Designing a minibinder against an Anaerolineae transcriptional repressor

The target is a transcriptional repressor from Anaerolineae, or possibly one domain of it.

Target sequence: MTSKAVPEVQERLEQWWARLQAQGYRRTLPREAVTRVLAASDRVLEVMEVFQQARAYYPRLGLVTVYRTLDKLTEVGLVQRVHRPDGCGAYVAVPEGHVHLALCSVCGRVYFFKGDDISALMAEVARQSGFRLESHWLQFFGLCPECQQNLQEVP

Starting binder, 86 residues: GEDEEDDETIRYIIMFAIDMVRHTRKKIKKIRKLARQGELSRKEVRRKLRKILRELREWFIEIIKKMLFGDDDDDDDDEDDRRRRN

All structures and binding effects described here are computed predictions, not experimental measurements.

1. The first design combines Tyr12Ile, Met15Ile and Arg82Phe, and computed binding goes down sharply. In the starting binder's first helix, Tyr12 rests against the target's Val64, Tyr67 and Arg68 and hydrogen-bonds to its Asp71, while Met15 lies against the target's Tyr67. Arg82, in the fourth helix, has no lasting contact. The mutant cannot be placed reliably on the target. Losing tyrosine's ring and hydroxyl is a plausible cause, though the three mutations cannot be separated. The starting binder remains the current lead.

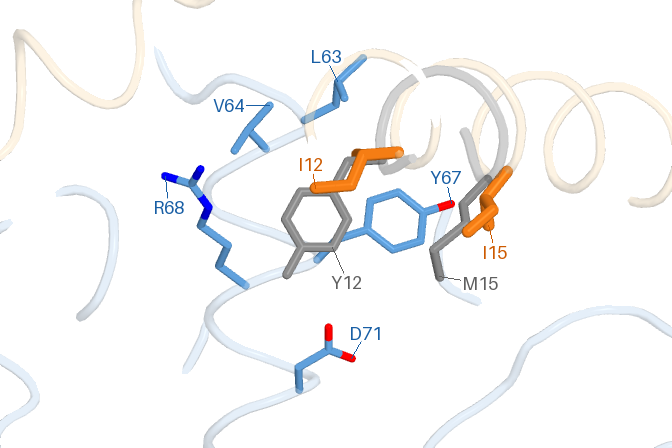
Tyr12Ile and Met15Ile, with old side chains in gray, new ones in orange and the target's Leu63, Val64, Tyr67, Arg68 and Asp71 in blue. Dashes in these pictures mark polar contacts in a single prediction; a bond that most other predictions lack is treated as absent in the text.

2. With Glu8Asp, Phe16Tyr and Lys26Glu, predicted binding is much weaker, and no dependable binding mode emerges. In the lead's first helix, Glu8 forms a salt bridge with the target's Arg68, and Lys26 pairs with its Glu46 and Asp86. Phe16 nestles among the target's Met48, Phe51, Leu63 and Tyr67. Any of the mutations could hurt: aspartate shortens the reach, tyrosine brings a hydroxyl to a greasy patch, and glutamate sets negative charge against negative charge.

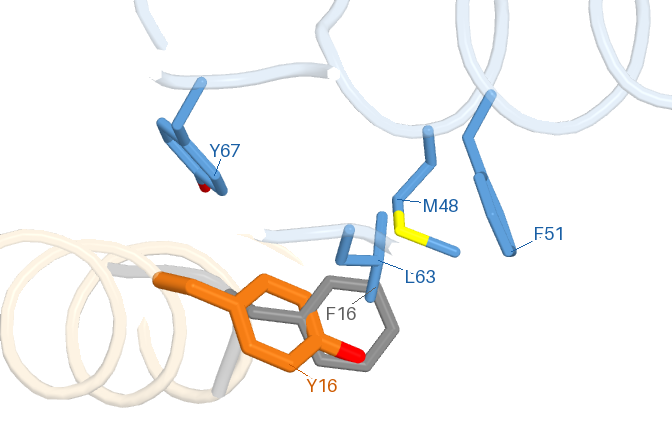
Phe16Tyr beside the target's Met48, Phe51, Leu63 and Tyr67.

3. Phe16Trp alone sends computed binding far down. Tryptophan still touches the target's Leu63 and Tyr67 but loses Met48 and Phe51, and the binder's Glu62 gives up its salt bridge to the target's Arg55. New polar contacts from the binder's Arg22 and Asp78 do not compensate. The larger ring probably cannot settle where phenylalanine does.

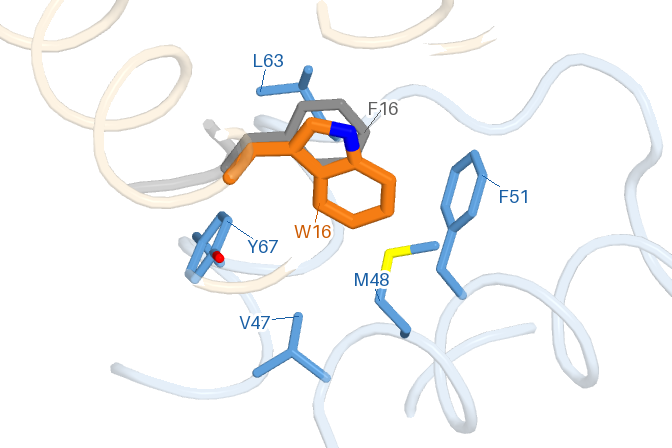
Phe16Trp with the target's Val47, Met48, Phe51, Leu63 and Tyr67.

4. Next come Glu8Asp, Phe16Met and Asp19Val, and predicted binding is far weaker. The lead's Asp19, a helical turn beyond Phe16, touches the target's Val47 and hydrogen-bonds to its Tyr67. Valine cannot make that bond, and methionine swaps the rigid ring at position 16 for a flexible chain. The complex is too uncertain to show which change matters most.

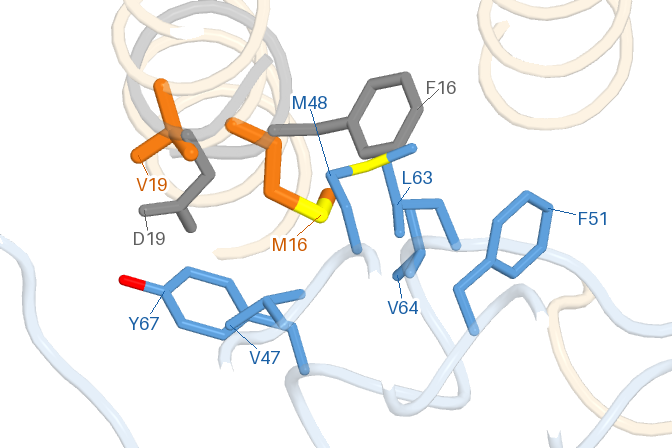
Phe16Met and Asp19Val near the target's Val47, Met48, Phe51, Leu63, Val64 and Tyr67.

5. Tyr12Phe, Phe16His and Met20Phe together bring a steep drop in computed binding, again without a trustworthy placement. Position 12 loses the hydroxyl that can bond to the target's Asp71, and position 16 turns more polar in hydrophobic surroundings. Met20, which only grazes the target's Met48, becomes bulkier. Each is a possible contributor.

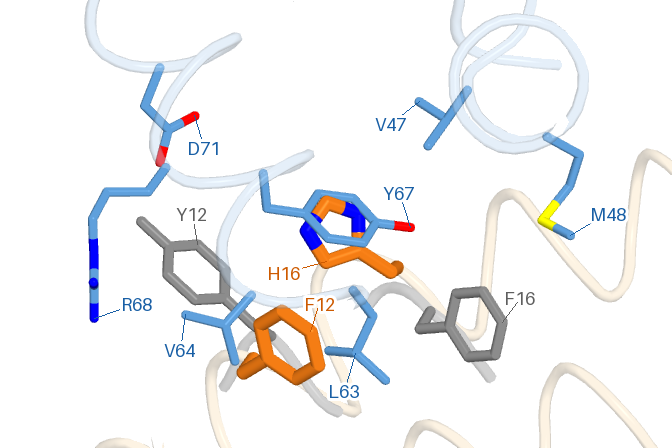
Phe16His and Tyr12Phe, laid onto the earlier design's pose, with target residues including Met48, Leu63, Tyr67 and Asp71.

6. Lys26Arg makes predicted binding stronger. Like lysine, arginine forms salt bridges with the target's Glu46 and Asp86 while sitting near the like charge of its Arg84. In the second helix, the binder's Glu62 gains contact with the target's Leu63, including a hydrogen bond to its backbone. Arginine's broad charged group may suit the acidic pair better, although the unchanged partners leave that unproven. This design becomes the current lead.

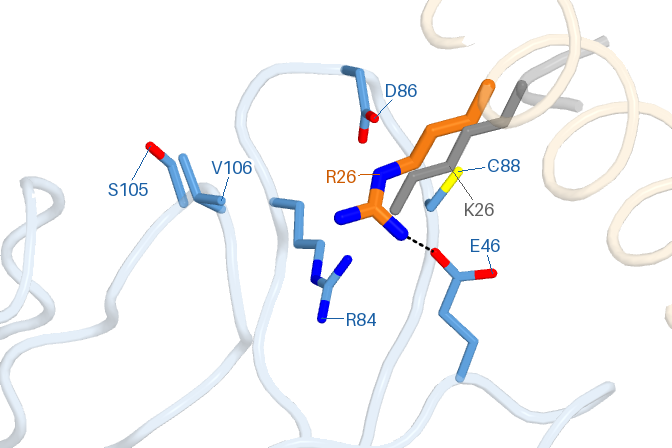
Lys26Arg with nearby target residues, including Glu46, Arg84, Asp86 and Cys88.

7. Computed binding goes up with His23Phe. In the first helix, histidine hydrogen-bonds to the target's Glu46 and touches Met48. Phenylalanine gives up the bond but lies across Glu46, Met48 and Glu49, while the binder's Asp74 loses a hydrogen bond to the target's Thr65. Covering the methionine and the carbon portions of the glutamates seems to be worth more than those bonds. The current lead now carries Arg26 and Phe23.

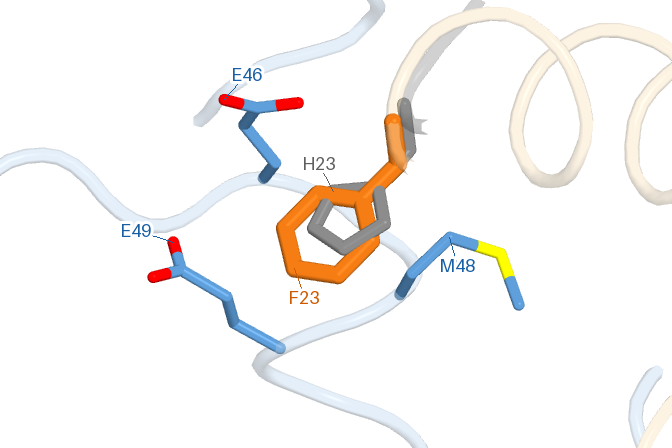
His23Phe against the target's Glu46, Met48 and Glu49.

8. Phe16Leu leaves predicted binding much weaker, with no reliable arrangement of the two proteins. Leucine is hydrophobic, but it is smaller than phenylalanine and lacks a flat ring to set among the target's Met48, Phe51, Leu63 and Tyr67. Taken with the tryptophan result, this suggests that shape matters here as well as greasiness.

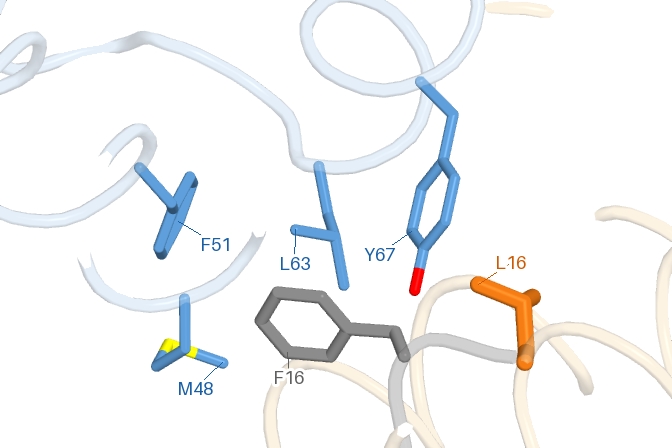
Phe16Leu amid the target's Met48, Phe51, Leu63 and Tyr67.

9. With Asp75Asn, computed binding is about unchanged. Asp75, in the binder's acidic third helix, forms a salt bridge with the target's Arg31 and a backbone hydrogen bond with its Thr28. Asparagine keeps neither, but the binder's Asp72 picks up the target's Arg68, and Asp73 picks up Gly62 and Val64. Neighboring aspartates may be covering the loss. The mutation is not kept.

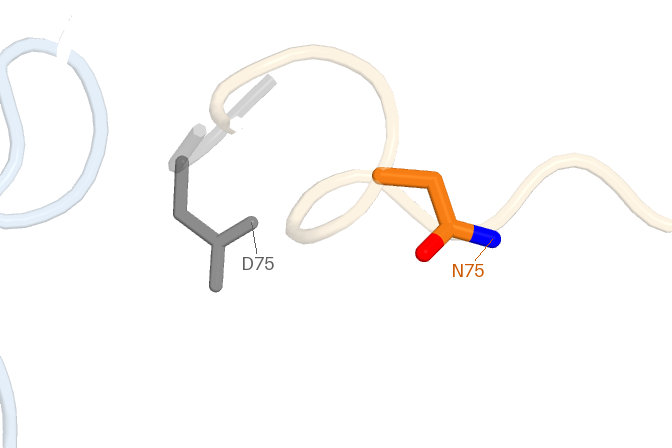
Asp75Asn, with the old binder laid onto the new pose and no target residue near enough to draw.

10. This design has Tyr12His, Met20His and Arg26Asn, and computed binding goes down heavily. Histidine is shorter than the tyrosine that reaches the target's Asp71, and more polar than the methionine lying against its Met48. Asparagine has no charge to offer the target's Glu46 and Asp86. With no convincing complex to inspect, these remain candidate explanations.

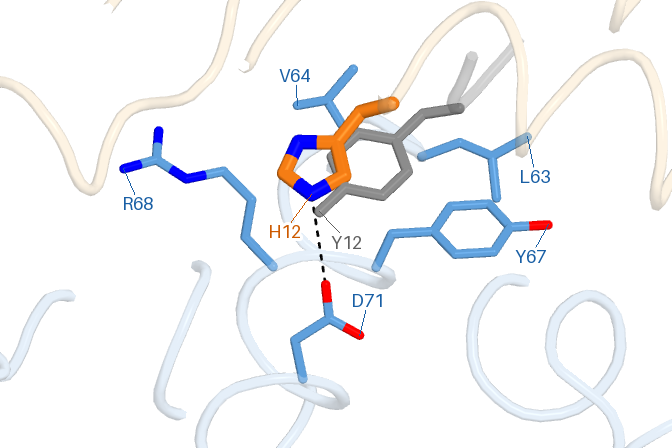
Tyr12His near the target's Leu63, Val64, Tyr67, Arg68 and Asp71.

11. Asp19His makes no real difference to predicted binding. Histidine preserves the hydrogen bond to the target's Tyr67 and the contact with Met48, and it leans against Tyr67 too. Contacts with the target's Val47 and Gly89 disappear, as does the hold of the binder's Arg22 on the target's Gly87. Hydrogen bonding may count for more than negative charge at this position. The current lead keeps Asp19.

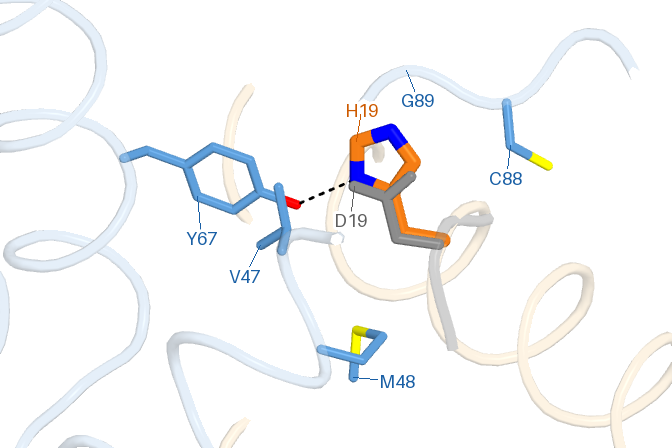
Asp19His with the target's Val47, Met48, Tyr67, Cys88 and Gly89.

12. Phe16Trp returns, now alongside Arg26 and Phe23, and predicted binding is far weaker than the current lead's. This time the binder has no credible position on the target. The gains farther along the helix apparently do not make up for an oversized ring in the target's hydrophobic patch.

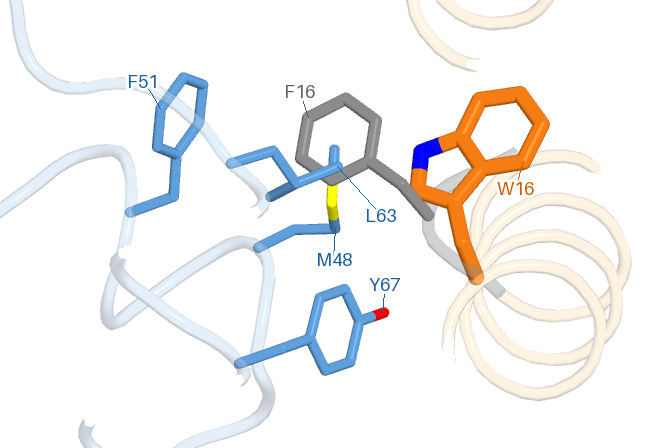
Phe16Trp among the target's Met48, Phe51, Leu63 and Tyr67.

13. Computed binding goes down with Asp74Leu, Asp75Tyr and Asp76Asn. In the lead, Asp74 touches the target's Pro30, Tyr58 and Gly62, while Asp75 and Asp76 form salt bridges with the target's Arg31 and Arg26, respectively. None of the replacements stays in contact, and the binder repositions, with its Glu62 and Lys66 losing contacts too. Asp75 alone could be neutralized without cost, but removing three adjacent charges may be too much beside these arginines.

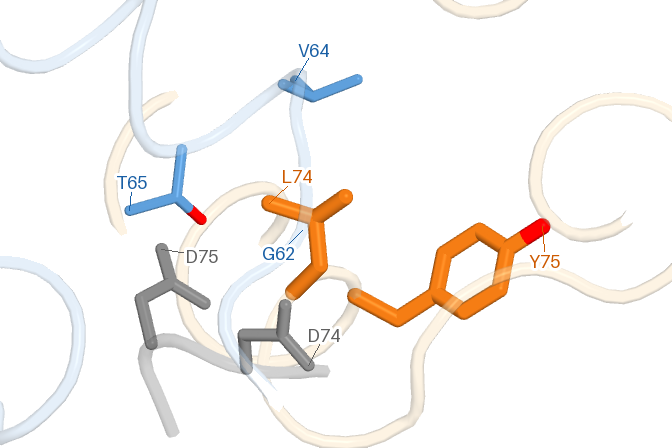
Asp75Tyr and Asp74Leu, with the old binder laid onto the new pose, near the target's Gly62, Val64 and Thr65.

14. Thr9Ser, Phe23Met and Lys66Tyr make predicted binding much weaker. Position 9 only brushes the target in either form. Met23 retains the target's Met48 but loses Glu46 and Glu49, and Tyr66, in the second helix, retains the target's Val64 but loses Leu63. The binder also moves, breaking its salt bridges from Glu8 to the target's Arg68 and from Glu58 to the target's Arg55. Reduced coverage at positions 23 and 66 could both contribute.

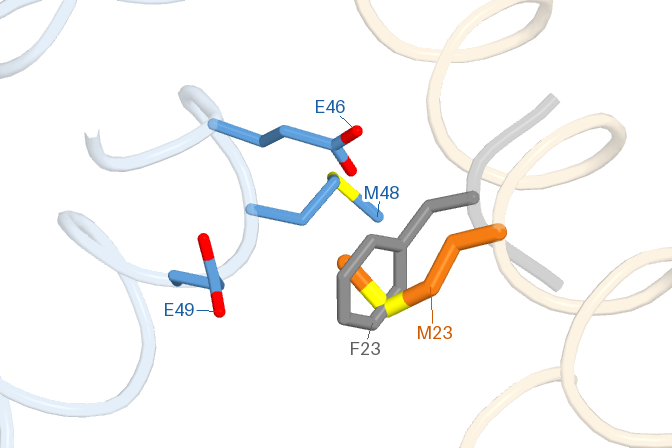
Phe23Met beside the target's Glu46, Met48 and Glu49.

15. Computed binding holds steady with Arg82Tyr. Where arginine has no lasting partner, tyrosine lies against the target's Arg27 and hydrogen-bonds to it. Meanwhile, the binder's Asp75 loses its backbone bond to the target's Thr28. The exchange appears to be roughly even, and the current lead stays as it is.

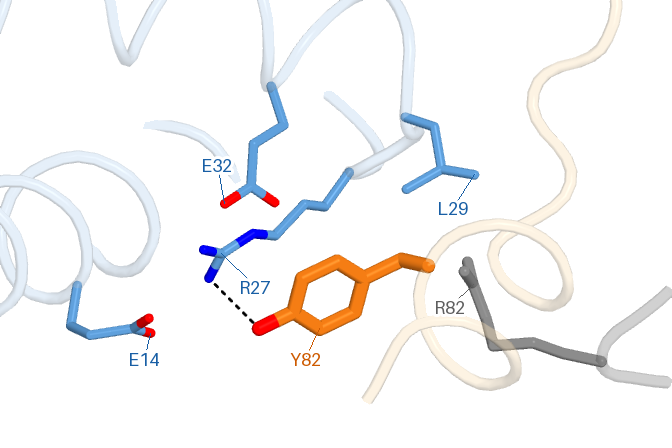
Arg82Tyr, with the old binder laid onto the new pose, near the target's Glu14, Arg27, Leu29 and Glu32.

16. Under Glu55Ser, Trp59Phe and Asp74Ala, predicted binding is stronger. In the second helix, Ser55 maintains glutamate's hydrogen bond to the target's Gln52. Phe59 touches the target's Met48 and Phe51, as tryptophan does, and adds Gln52, while the binder's Glu58 now meets Phe51 as well. Ala74 lets go of the target, but neighboring Asp73 gains contacts with the target's Gly62 and Val64. Smaller side chains may let the second helix seat better, though no single mutation can take the credit. All three enter the current lead.

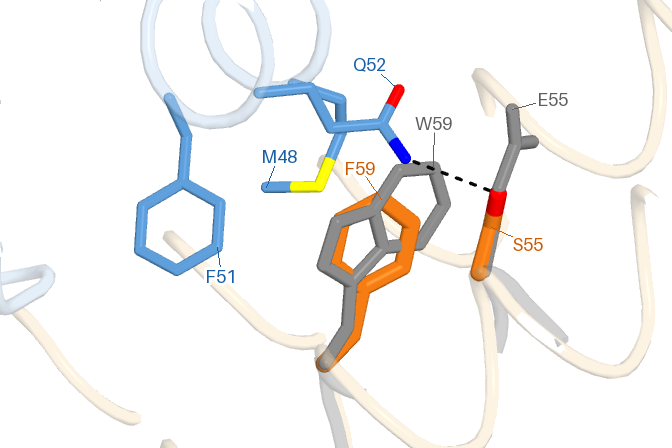
Trp59Phe and Glu55Ser with the target's Met48, Phe51 and Gln52.

17. Glu8Ser, Arg22His and Asp73Leu produce a large fall in computed binding. Ser8 loses the salt bridge to the target's Arg68. His22, in the first helix, still touches the target's Cys88 but loses arginine's hydrogen bond to the Gly87 backbone. Leu73 abandons aspartate's hydrogen bonds to the target's Val64 and Thr65. The binder sits differently, and its Tyr12 no longer bonds to the target's Asp71. These polar links probably help hold the orientation, but their separate importance is unknown.

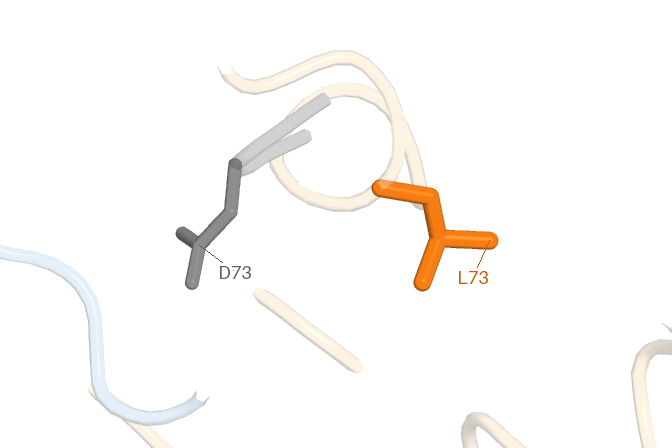
Asp73Leu, with the old binder laid onto the new pose and no target residue within drawing range.

18. Arg22Lys leaves predicted binding essentially the same. Lysine lies along the target's Gly87 and Cys88 without arginine's hydrogen bond to the Gly87 backbone. That bond therefore seems dispensable, at least when a long, positive side chain remains. The current lead keeps Arg22.

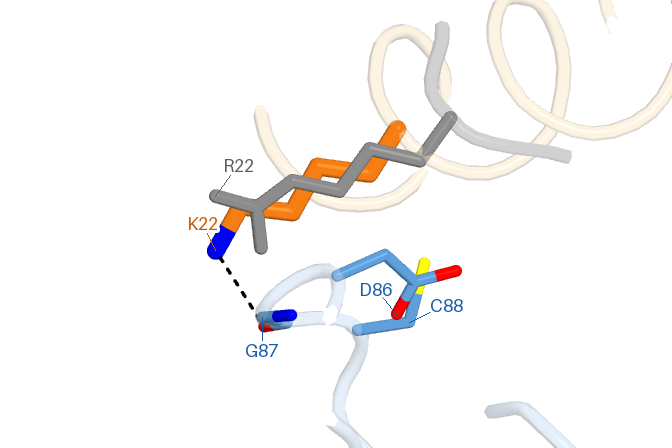
Arg22Lys next to the target's Asp86, Gly87 and Cys88.

The best binder overall is design 16, which carries His23Phe, Lys26Arg, Glu55Ser, Trp59Phe and Asp74Ala. Its predicted binding is much stronger than the starting binder's, and its interface is modelled with confidence.

Final sequence: GEDEEDDETIRYIIMFAIDMVRFTRRKIKKIRKLARQGELSRKEVRRKLRKILRSLREFFIEIIKKMLFGDDDADDDDEDDRRRRN

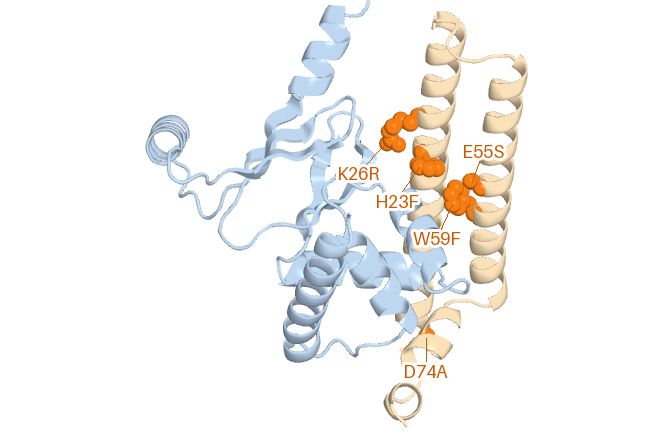
The final complex, with the target in pale blue, the binder in pale orange and side chains that differ from the start as orange spheres.

For this target, the predictions favor an aromatic core built around the binder's Phe16, set among the target's Met48, Phe51, Leu63 and Tyr67. Tryptophan and leucine each weaken computed binding greatly there. Phenylalanine is also preferred over histidine at binder position 23, covering the target's Met48 and Glu49. Tyr12 looks worth keeping for its ring and its bond to the target's Asp71, although it was only ever changed in combination. On the second helix, Phe59 and Ser55 are favored as part of a set with Ala74.

Around that core, the predictions favor matching polar partners. Binder position 26 does best with arginine facing the target's Glu46, position 19 accepts aspartate or histidine bonded to the target's Tyr67, and position 22 accepts arginine or lysine. The binder's Glu8, Glu58 and Glu62 pair with the target's Arg68 and Arg55, and its Asp73 bonds to the target's Val64 and Thr65. Binder positions 75 and 82 have some freedom. The changes to avoid, on this computed evidence, are resizing the ring at position 16, stripping several charges from the acidic third helix, and giving up several polar anchors at once.